The starting design was a 113-residue nanobody modelled against an RCK N-terminal domain-containing protein from Bacilli. It sat across the target's strands and a neighbouring acidic helix and loop, using all three CDRs and a little framework.

Target: MANSHQQQSFAVLGLGKFGMALPMALLQADQDVFLVIDSNEEVVNDVAHLVTHAVIADATDEDELRDLDIGSFDHVFVTMGENVEGSIITTMLAKKIGAPDVTTRANN

Starting nanobody: DVQLQASGGGSVQAGGSLRLSCVASQNLNRMYLIGWYRQVPGSQRERVALIRDDRTKYAGSVEGRFTISRDNAKNSIYLQMNNLKPEDSAVYYCRAIIIRSYWGQGTQVTVSS

The two are predicted to dock like this:
């Protein structure tokens, strides 16, 4: 008997210079729970009405990522734009915490 | 911006049960994460249980003994604590995350041997 899978969950850590382009493309392609995290309150407030969940958090802080249960998302995107060091740290943390699929878009 | 009122704490003998309640000032359906944490004086808060959408998770030390649940009609979050042990003694805080984290004021649980 085939297993039914209904939804995949996505988290986007940082909006960076890409703004909402990546989150919006993901939302249009998927009906799963969606979380966006950025440390900038204005950025989070601007997108809060456009995504399922938007949370103010420091994605380079391991305790904050654990508190948000980042490791249980099926797909985690790290898109912190110009912050290359932050992108590397956050990518390593998301993998350490147990996220099964971490994609980083931080080619300088 | 979100008020959380915790209650239900008290003193019980080891092996006893307590049910904690937390009433939110806003609709629970809008929240990303709802949870219970506990803290012993001088220590960091530790997560005991959480609900995210329809998923629940528990700390290993309480799994099988504690149950987190919610009643959306009453804007209430519960923690049923069974088979209590002295090491469960702590101040228990409810937490809700929507855009930012909000905490209840805490409720004391004391378990005597």
């Amino acid at each position: 008997m085939a297993n039914s899978h209904q939804q995949q969950s996505f988290a986007v850590l940082g909006l960076g210079k890409f703004g909402m382009a990546l989150p919006m493309a993901l939302l249009q392609a998927d009906q799963d729970v969606f979380l966006v995290i950025d440390s900038n309150e204005e950025v989070v407030n601007d997108v809060a009405h456009l995504v399922t969940h938007a949370v103010i958090a420091d994605a380079t802080d391991e305790d904050e990522l654990r508190d948000l249960d980042i490791g249980s998302f099926d797909h985690v995107f790290v898109t912190m734009g110009e912050n290359v060091e932050g992108s590397i740290i956050t990518t390593m943390l998301a993998k350490k915490i147990g996220a099964p699929d971490v994609t980083t878009r931080a080619n300088n | 911006d979100v008020q959380l009122q915790a209650s239900g704490g008290g003193s019980v003998q080891a092996g006893g049960s307590l049910r904690l309640s937390c009433v939110a000032s806003q609709n629970l359906n809008r929240m990303y994460l709802i949870g219970w944490y506990r803290q012993v004086p001088g220590s960091q808060r530790e997560r005991v249980a959480l609900i995210r959408d329809d998923r629940t998770k528990y700390a290993g030390s309480v799994e099988g003994r504690f149950t987190i649940s919610r009643d959306n009609a009453k804007n209430s979050i519960y923690l049923q604590m069974n088979n209590l042990k002295p090491e469960d003694s702590a101040v228990y805080y409810c937490r809700a995350i929507i855009i930012r984290s909000y905490w209840g004021q805490g409720t004391q649980v004391t378990v005597s041997s």

Residues are numbered sequentially along each chain, not by an antibody scheme. The binder's Tyr32, Leu33 and Ile97 covered a hydrophobic patch around the target's Leu68, while its Ile99 made a backbone hydrogen bond with the target's Ile56. Around them, the binder's Arg52 and Lys57 paired with the target's Asp69, its Arg95 with the target's Asp67, and its Arg100 with the target's Glu41. All structures and binding outcomes here were computed, and none has been measured.

## Trial 1: Y32L

The binder's Tyr32, in CDR1, packed against the target's Leu35, His53, Leu68 and Phe73 and hydrogen-bonded to the Leu68 backbone. With Y32L, predicted binding worsened. The variant could not be placed reliably on the target. Leucine is hydrophobic, but probably lacked the reach of tyrosine, and it has no hydroxyl for hydrogen bonding.

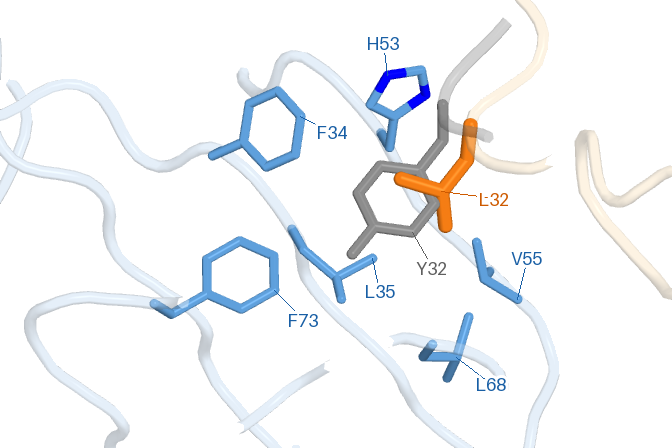
Y32L, with the old side chain in gray, the new one in orange and target residues, including Leu35, Leu68 and Phe73, in blue. Throughout, dashed lines are the polar contacts of just the one model drawn; the discussion ignores those that don't recur across predictions.

## Trial 2: Y32H

Y32H put a smaller, more polar ring in place of the same tyrosine. The predicted result was a large loss of binding, and no dependable pose emerged. Aromatic character alone apparently was not enough for this largely hydrophobic patch.

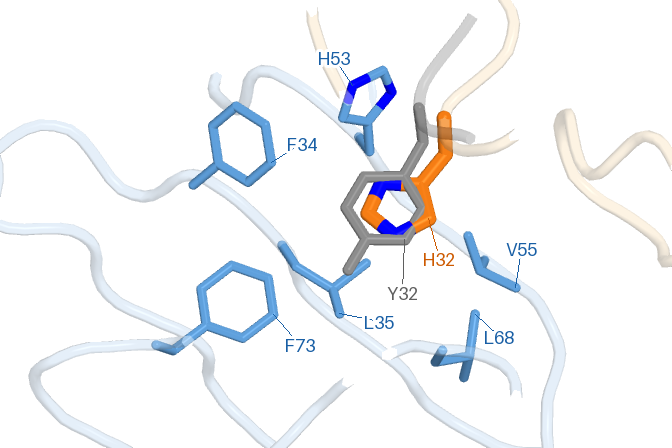
Y32H beside the target's Leu35, His53, Leu68 and Phe73.

## Trial 3: R100G

In CDR3, the binder's Arg100 formed a salt bridge with the target's Glu41. With R100G, the design was predicted to rank below the best design so far. Its placement became uncertain. Glycine gives up the charge pair and adds flexibility, either of which could have mattered.

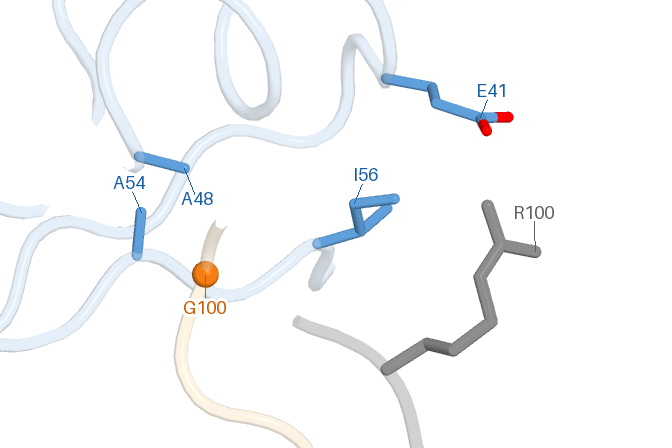
R100G laid onto the earlier design's pose, near the target's Glu41 and Ile56.

## Trial 4: R55K

The binder's Arg55, in CDR2, only grazed the target's Ser72. The R55K variant was predicted to bind about as well as the best design so far, and was not kept. The lysine made no lasting contact, suggesting that this edge position contributed little.

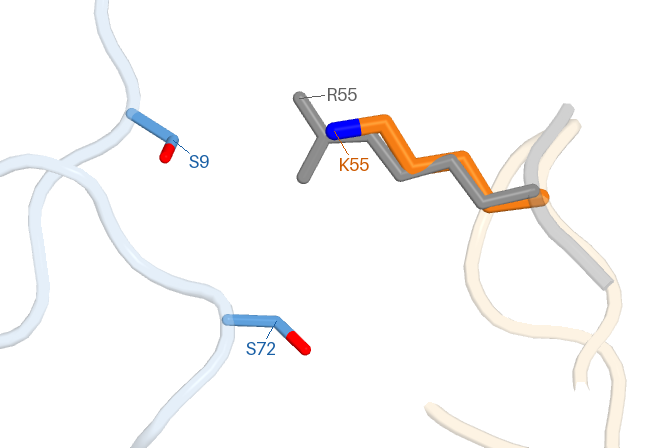
R55K with the target's Ser9 and Ser72.

## Trial 5: L33E

The binder's Leu33, in CDR1, rested against the target's Leu68. The L33E mutation greatly loosened predicted binding, leaving no trustworthy pose. Glutamate probably spoiled a hydrophobic contact while also bringing negative charge close to the target's Asp67.

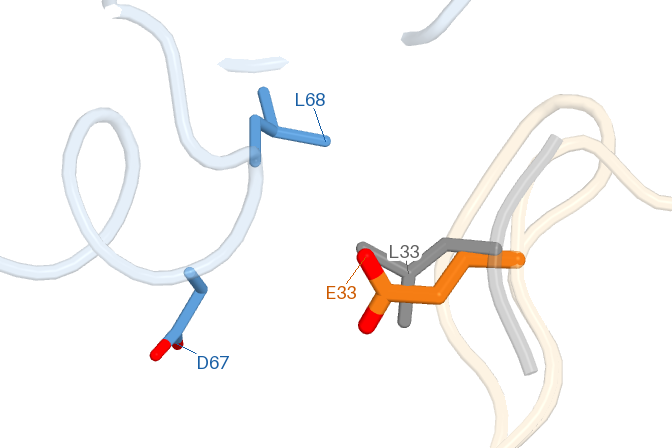
L33E next to the target's Asp67 and Leu68.

## Trial 6: Y32N

Y32N replaced the binder's tyrosine on the hydrophobic patch with a short amide. Predicted binding worsened sharply, and the complex had no well-defined arrangement. Asparagine can form hydrogen bonds, but offers little nonpolar surface to cover the target's Leu35 and Phe73.

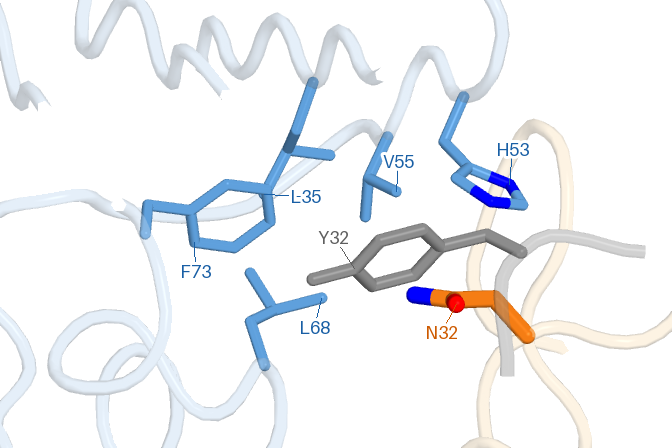
Y32N with the target's Leu35, His53, Leu68 and Phe73.

## Trial 7: Y32Q

Y32Q tried a longer amide in the same spot. The calculation pointed to a large loss of binding, again without a reliable pose. Extra length evidently could not stand in for the broad, flat tyrosine ring.

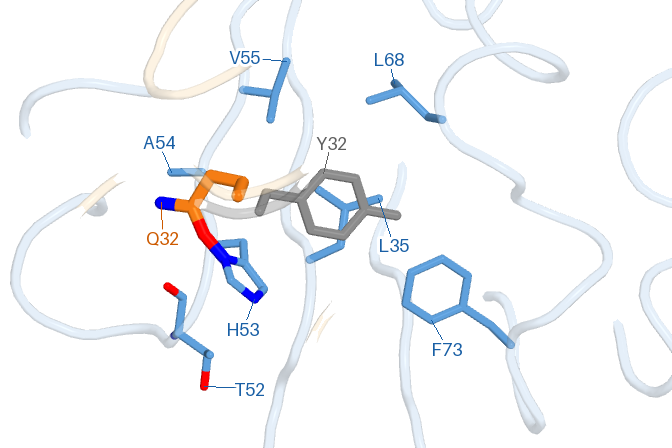
Y32Q among the target's Leu35, His53, Val55, Leu68 and Phe73.

## Trial 8: R95I

The binder's Arg95, at the base of CDR3, formed a salt bridge with the target's Asp67. With R95I, the design ranked far above the starting one in predicted binding and became the best design so far.

The isoleucine made no consistent contact. Instead, the binder's framework stepped in: its Tyr37 hydrogen-bonded and its Arg45 formed a salt bridge to the target's Asp67, while its Arg47 paired with the target's Asp69. The gain may have come from this rearrangement.

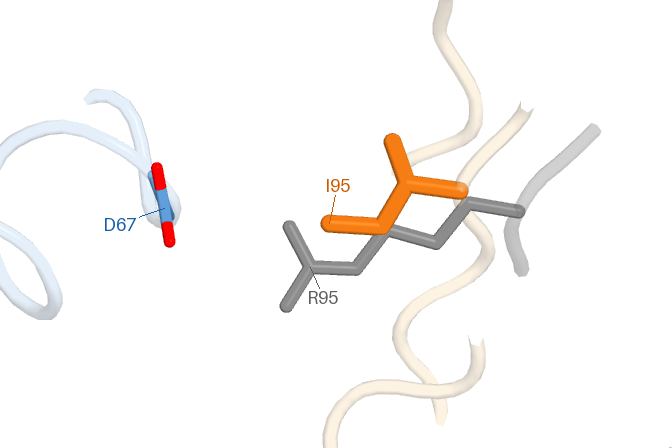
R95I near the target's Asp67.

## Trial 9: L33A

L33A, made on the R95I design, shortened the binder's leucine that leaned on the target's Leu68. The variant was predicted to bind far more loosely. Alanine no longer kept contact, and the binder's Arg52 lost a hydrogen bond to the backbone of the target's Asp69. Since no charge was added, the leucine's packing itself seemed to matter.

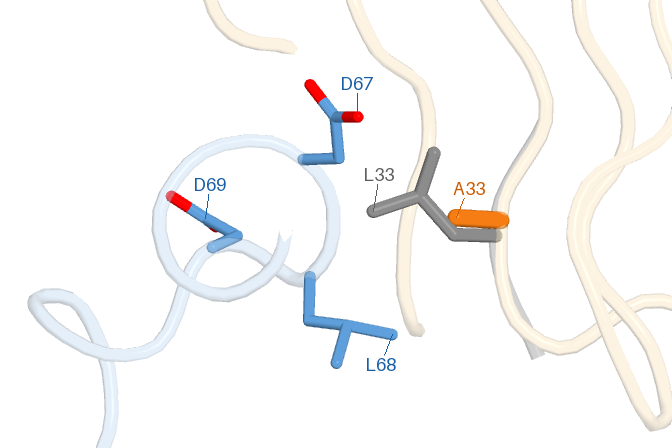
L33A with the target's Asp67, Leu68 and Asp69.

## Trial 10: L33F/I98F

L33F/I98F enlarged the binder's Leu33, against the target's Leu68, and its CDR3 Ile98, which brushed the target's Ala54 and Val55. Together, the mutations greatly loosened predicted binding.

The binder's Phe33 only skimmed the target's Asp67, its Phe98 had no stable contact, and its Leu50 came off the target's Asp69. The ring at 33 may have fitted poorly, though neither mutation was tested alone.

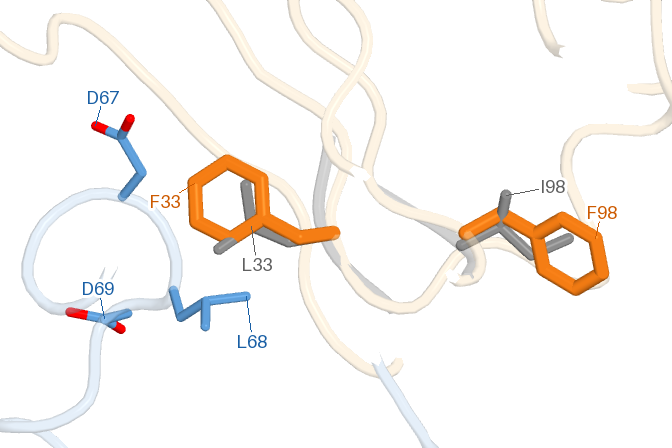
L33F/I98F with the target's Asp67, Leu68 and Asp69.

## Trial 11: Y32T/I98F

In the best design so far, the binder's Tyr32 also reached the target's Phe34, while its Ile98 lay lightly on the target's strand. With Y32T/I98F, predicted binding worsened.

The threonine hydrogen-bonded to the target's His53 and packed against it and Val55, but missed Leu35, Leu68 and Phe73. The binder's Phe98 again found no lasting partner, and its Arg100 gained packing on the target's Ile56. Reduced coverage of the patch is a plausible cause, but the two mutations cannot be separated.

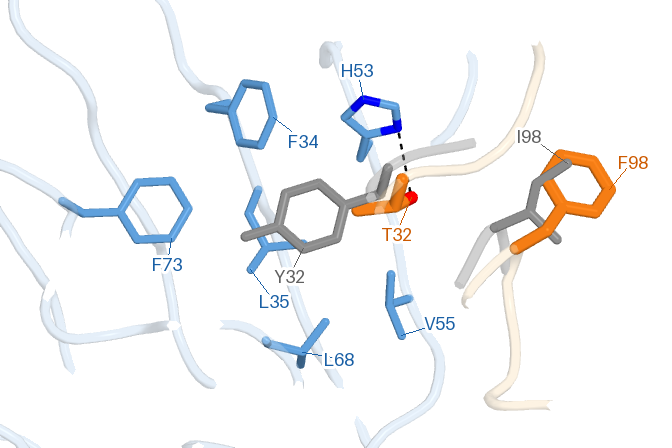
Y32T/I98F with the target's His53, Val55, Leu68 and Phe73.

## Trial 12: Y32G

Y32G removed the binder's tyrosine side chain from the patch altogether. The expected result was a large loss of binding, and no convincing pose was found. As with the other replacements, lost packing was the likely reason.

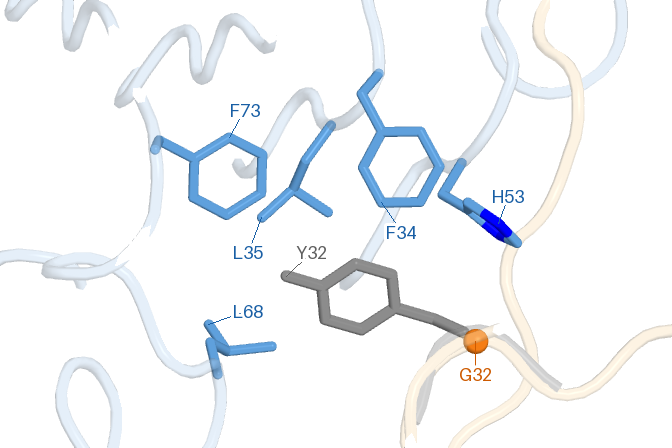
Y32G laid onto the earlier design's pose, with the target's Leu35, His53, Leu68 and Phe73.

## Trial 13: R55L/R100M

R55L/R100M changed the binder's Arg55, now without a regular contact, and its Arg100, paired with the target's Glu41. The variant was predicted to rank below the best design so far.

The leucine grazed the target's Asp69 and Ser72, and the methionine its Val55 and Ile56. The binder's Arg52 also lost its hydrogen bond to the target's Asp69 backbone. Losing the Glu41 salt bridge would fit the R100G result, although R55L may have contributed.

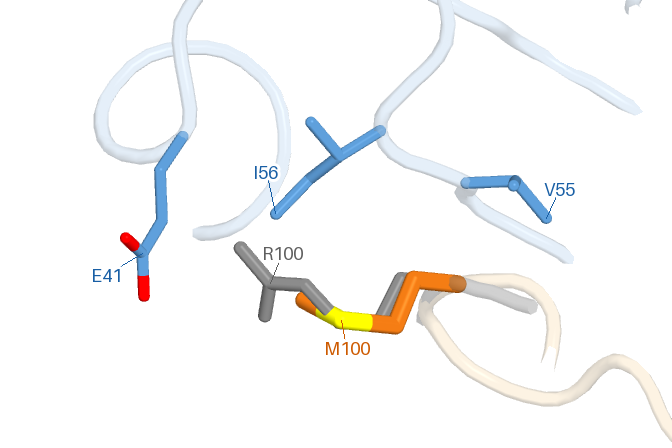
R100M with the target's Glu41, Val55 and Ile56.

## Trial 14: R55D

R55D reversed the charge of the binder's Arg55, which had no consistent partner. The variant was predicted to bind much like the best design so far, and was not kept. The aspartate also stayed clear of the target. The binder's Arg47 gained packing on the target's Asp69, and its Ile95 on the target's Asp67, without evident benefit. Charge at 55 seemed to matter little.

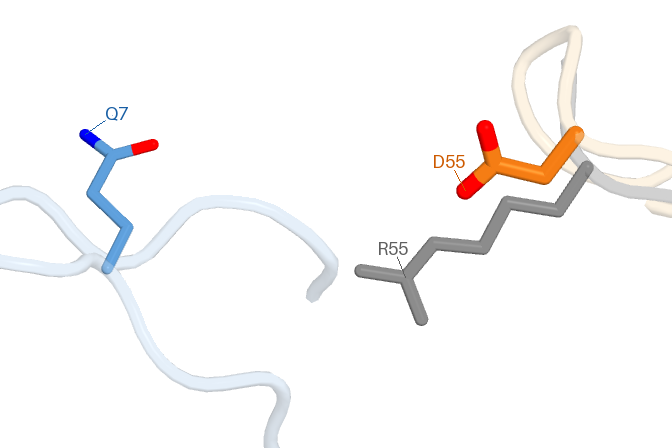
R55D with the target's Gln7.

## Trial 15: I98R

I98R put a positive charge where the binder's isoleucine brushed the target's Ala54 and Val55. The mutation tightened predicted binding, making R95I/I98R the best design so far.

The contacts do not explain this. The arginine had no steady partner, the binder's Arg45 and Arg47 lost their salt bridges, and its Arg52 lost the hydrogen bond to the target's Asp69 backbone.

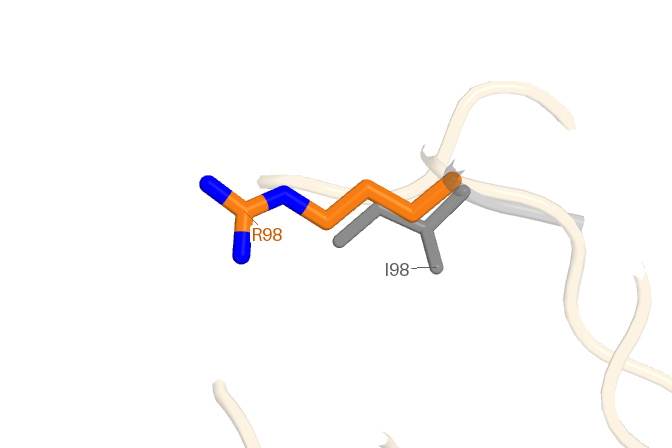
I98R, with no target residue close enough to be drawn.

## Trial 16: D53Q/I95R

D53Q/I95R neutralised the binder's CDR2 Asp53, which grazed the target's Phe34, and returned its Ile95, lacking a steady contact, to arginine. Predicted binding improved, and both mutations were carried forward.

The glutamine made no lasting contact, while the binder's Arg95 packed on the target's Asp67 and restored that salt bridge. The binder's Arg47 paired with the target's Asp63, though its Leu50 and Ile99 lost packing on the target's Asp69 and Val44, respectively. A more positive binder may have suited this acidic surface. However, removing Arg95 had helped earlier, so its value may depend on context, and neither mutation can take sole credit.

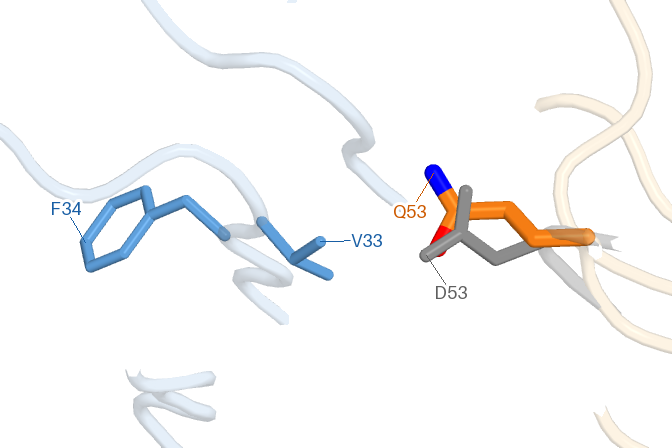
D53Q near the target's Val33 and Phe34.

## Trial 17: L33R/R95N

L33R/R95N replaced the binder's Leu33, on the target's Leu68, and its Arg95, paired with the target's Asp67. The predicted result was a loss of binding.

The new arginine packed and formed a salt bridge with the target's Asp69 and hydrogen-bonded to its Asp67 backbone. The asparagine held no contact, and the binder's Tyr32 lost packing on the target's Val55. The new polar contacts apparently did not repay the combined losses.

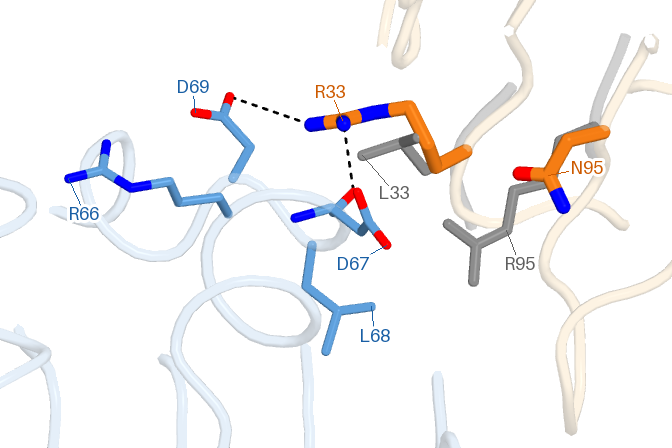
L33R/R95N with the target's Arg66, Asp67, Leu68 and Asp69.

## The resulting design

The overall best came from trial 16. It differed from the start only by D53Q/I98R, since position 95 had returned to arginine. It was predicted to bind far better than the start, with a confidently modelled interface.

Final nanobody: DVQLQASGGGSVQAGGSLRLSCVASQNLNRMYLIGWYRQVPGSQRERVALIRQDRTKYAGSVEGRFTISRDNAKNSIYLQMNNLKPEDSAVYYCRAIRIRSYWGQGTQVTVSS

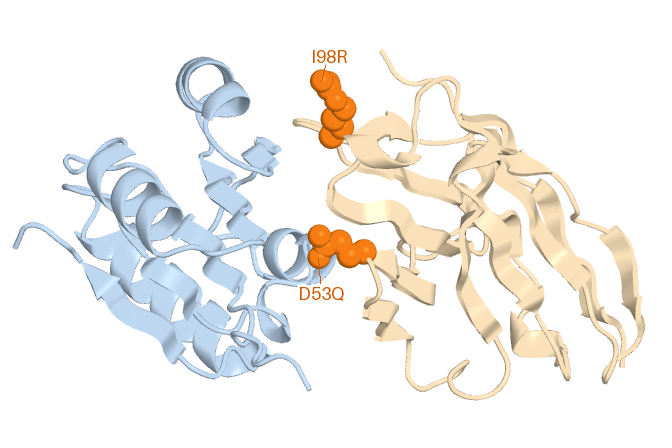
The whole final complex, with the target in pale blue, the binder in pale orange and the side chains that differ from the start as orange spheres.

## What the target wants

The predictions favor a hydrophobic centre over the target's Leu35, Val55, Leu68 and Phe73. On the binder, that means tyrosine at 32, with its broad ring and hydrogen bond, and leucine at 33. Ile97 and the backbone pairing of Ile99 complete the arrangement, though neither was varied.

Around that centre, they favor positive and hydrogen-bonding side chains facing the target's acids: the binder's Arg100 for Glu41, Arg47 for Asp63 and Asp67, Tyr37 for Asp67, and Arg52 and Lys57 for Asp69. Of these, only Arg100 was mutated. Arginine at the binder's position 95 can also engage Asp67, but isoleucine did well there too. Position 55 tolerated either charge, and arginine at 98 was favored without a direct contact.

The changes to avoid, on these predictions, are smaller or more polar side chains at 32, shrinking, enlarging or charging 33, and giving up the positive charge at 100.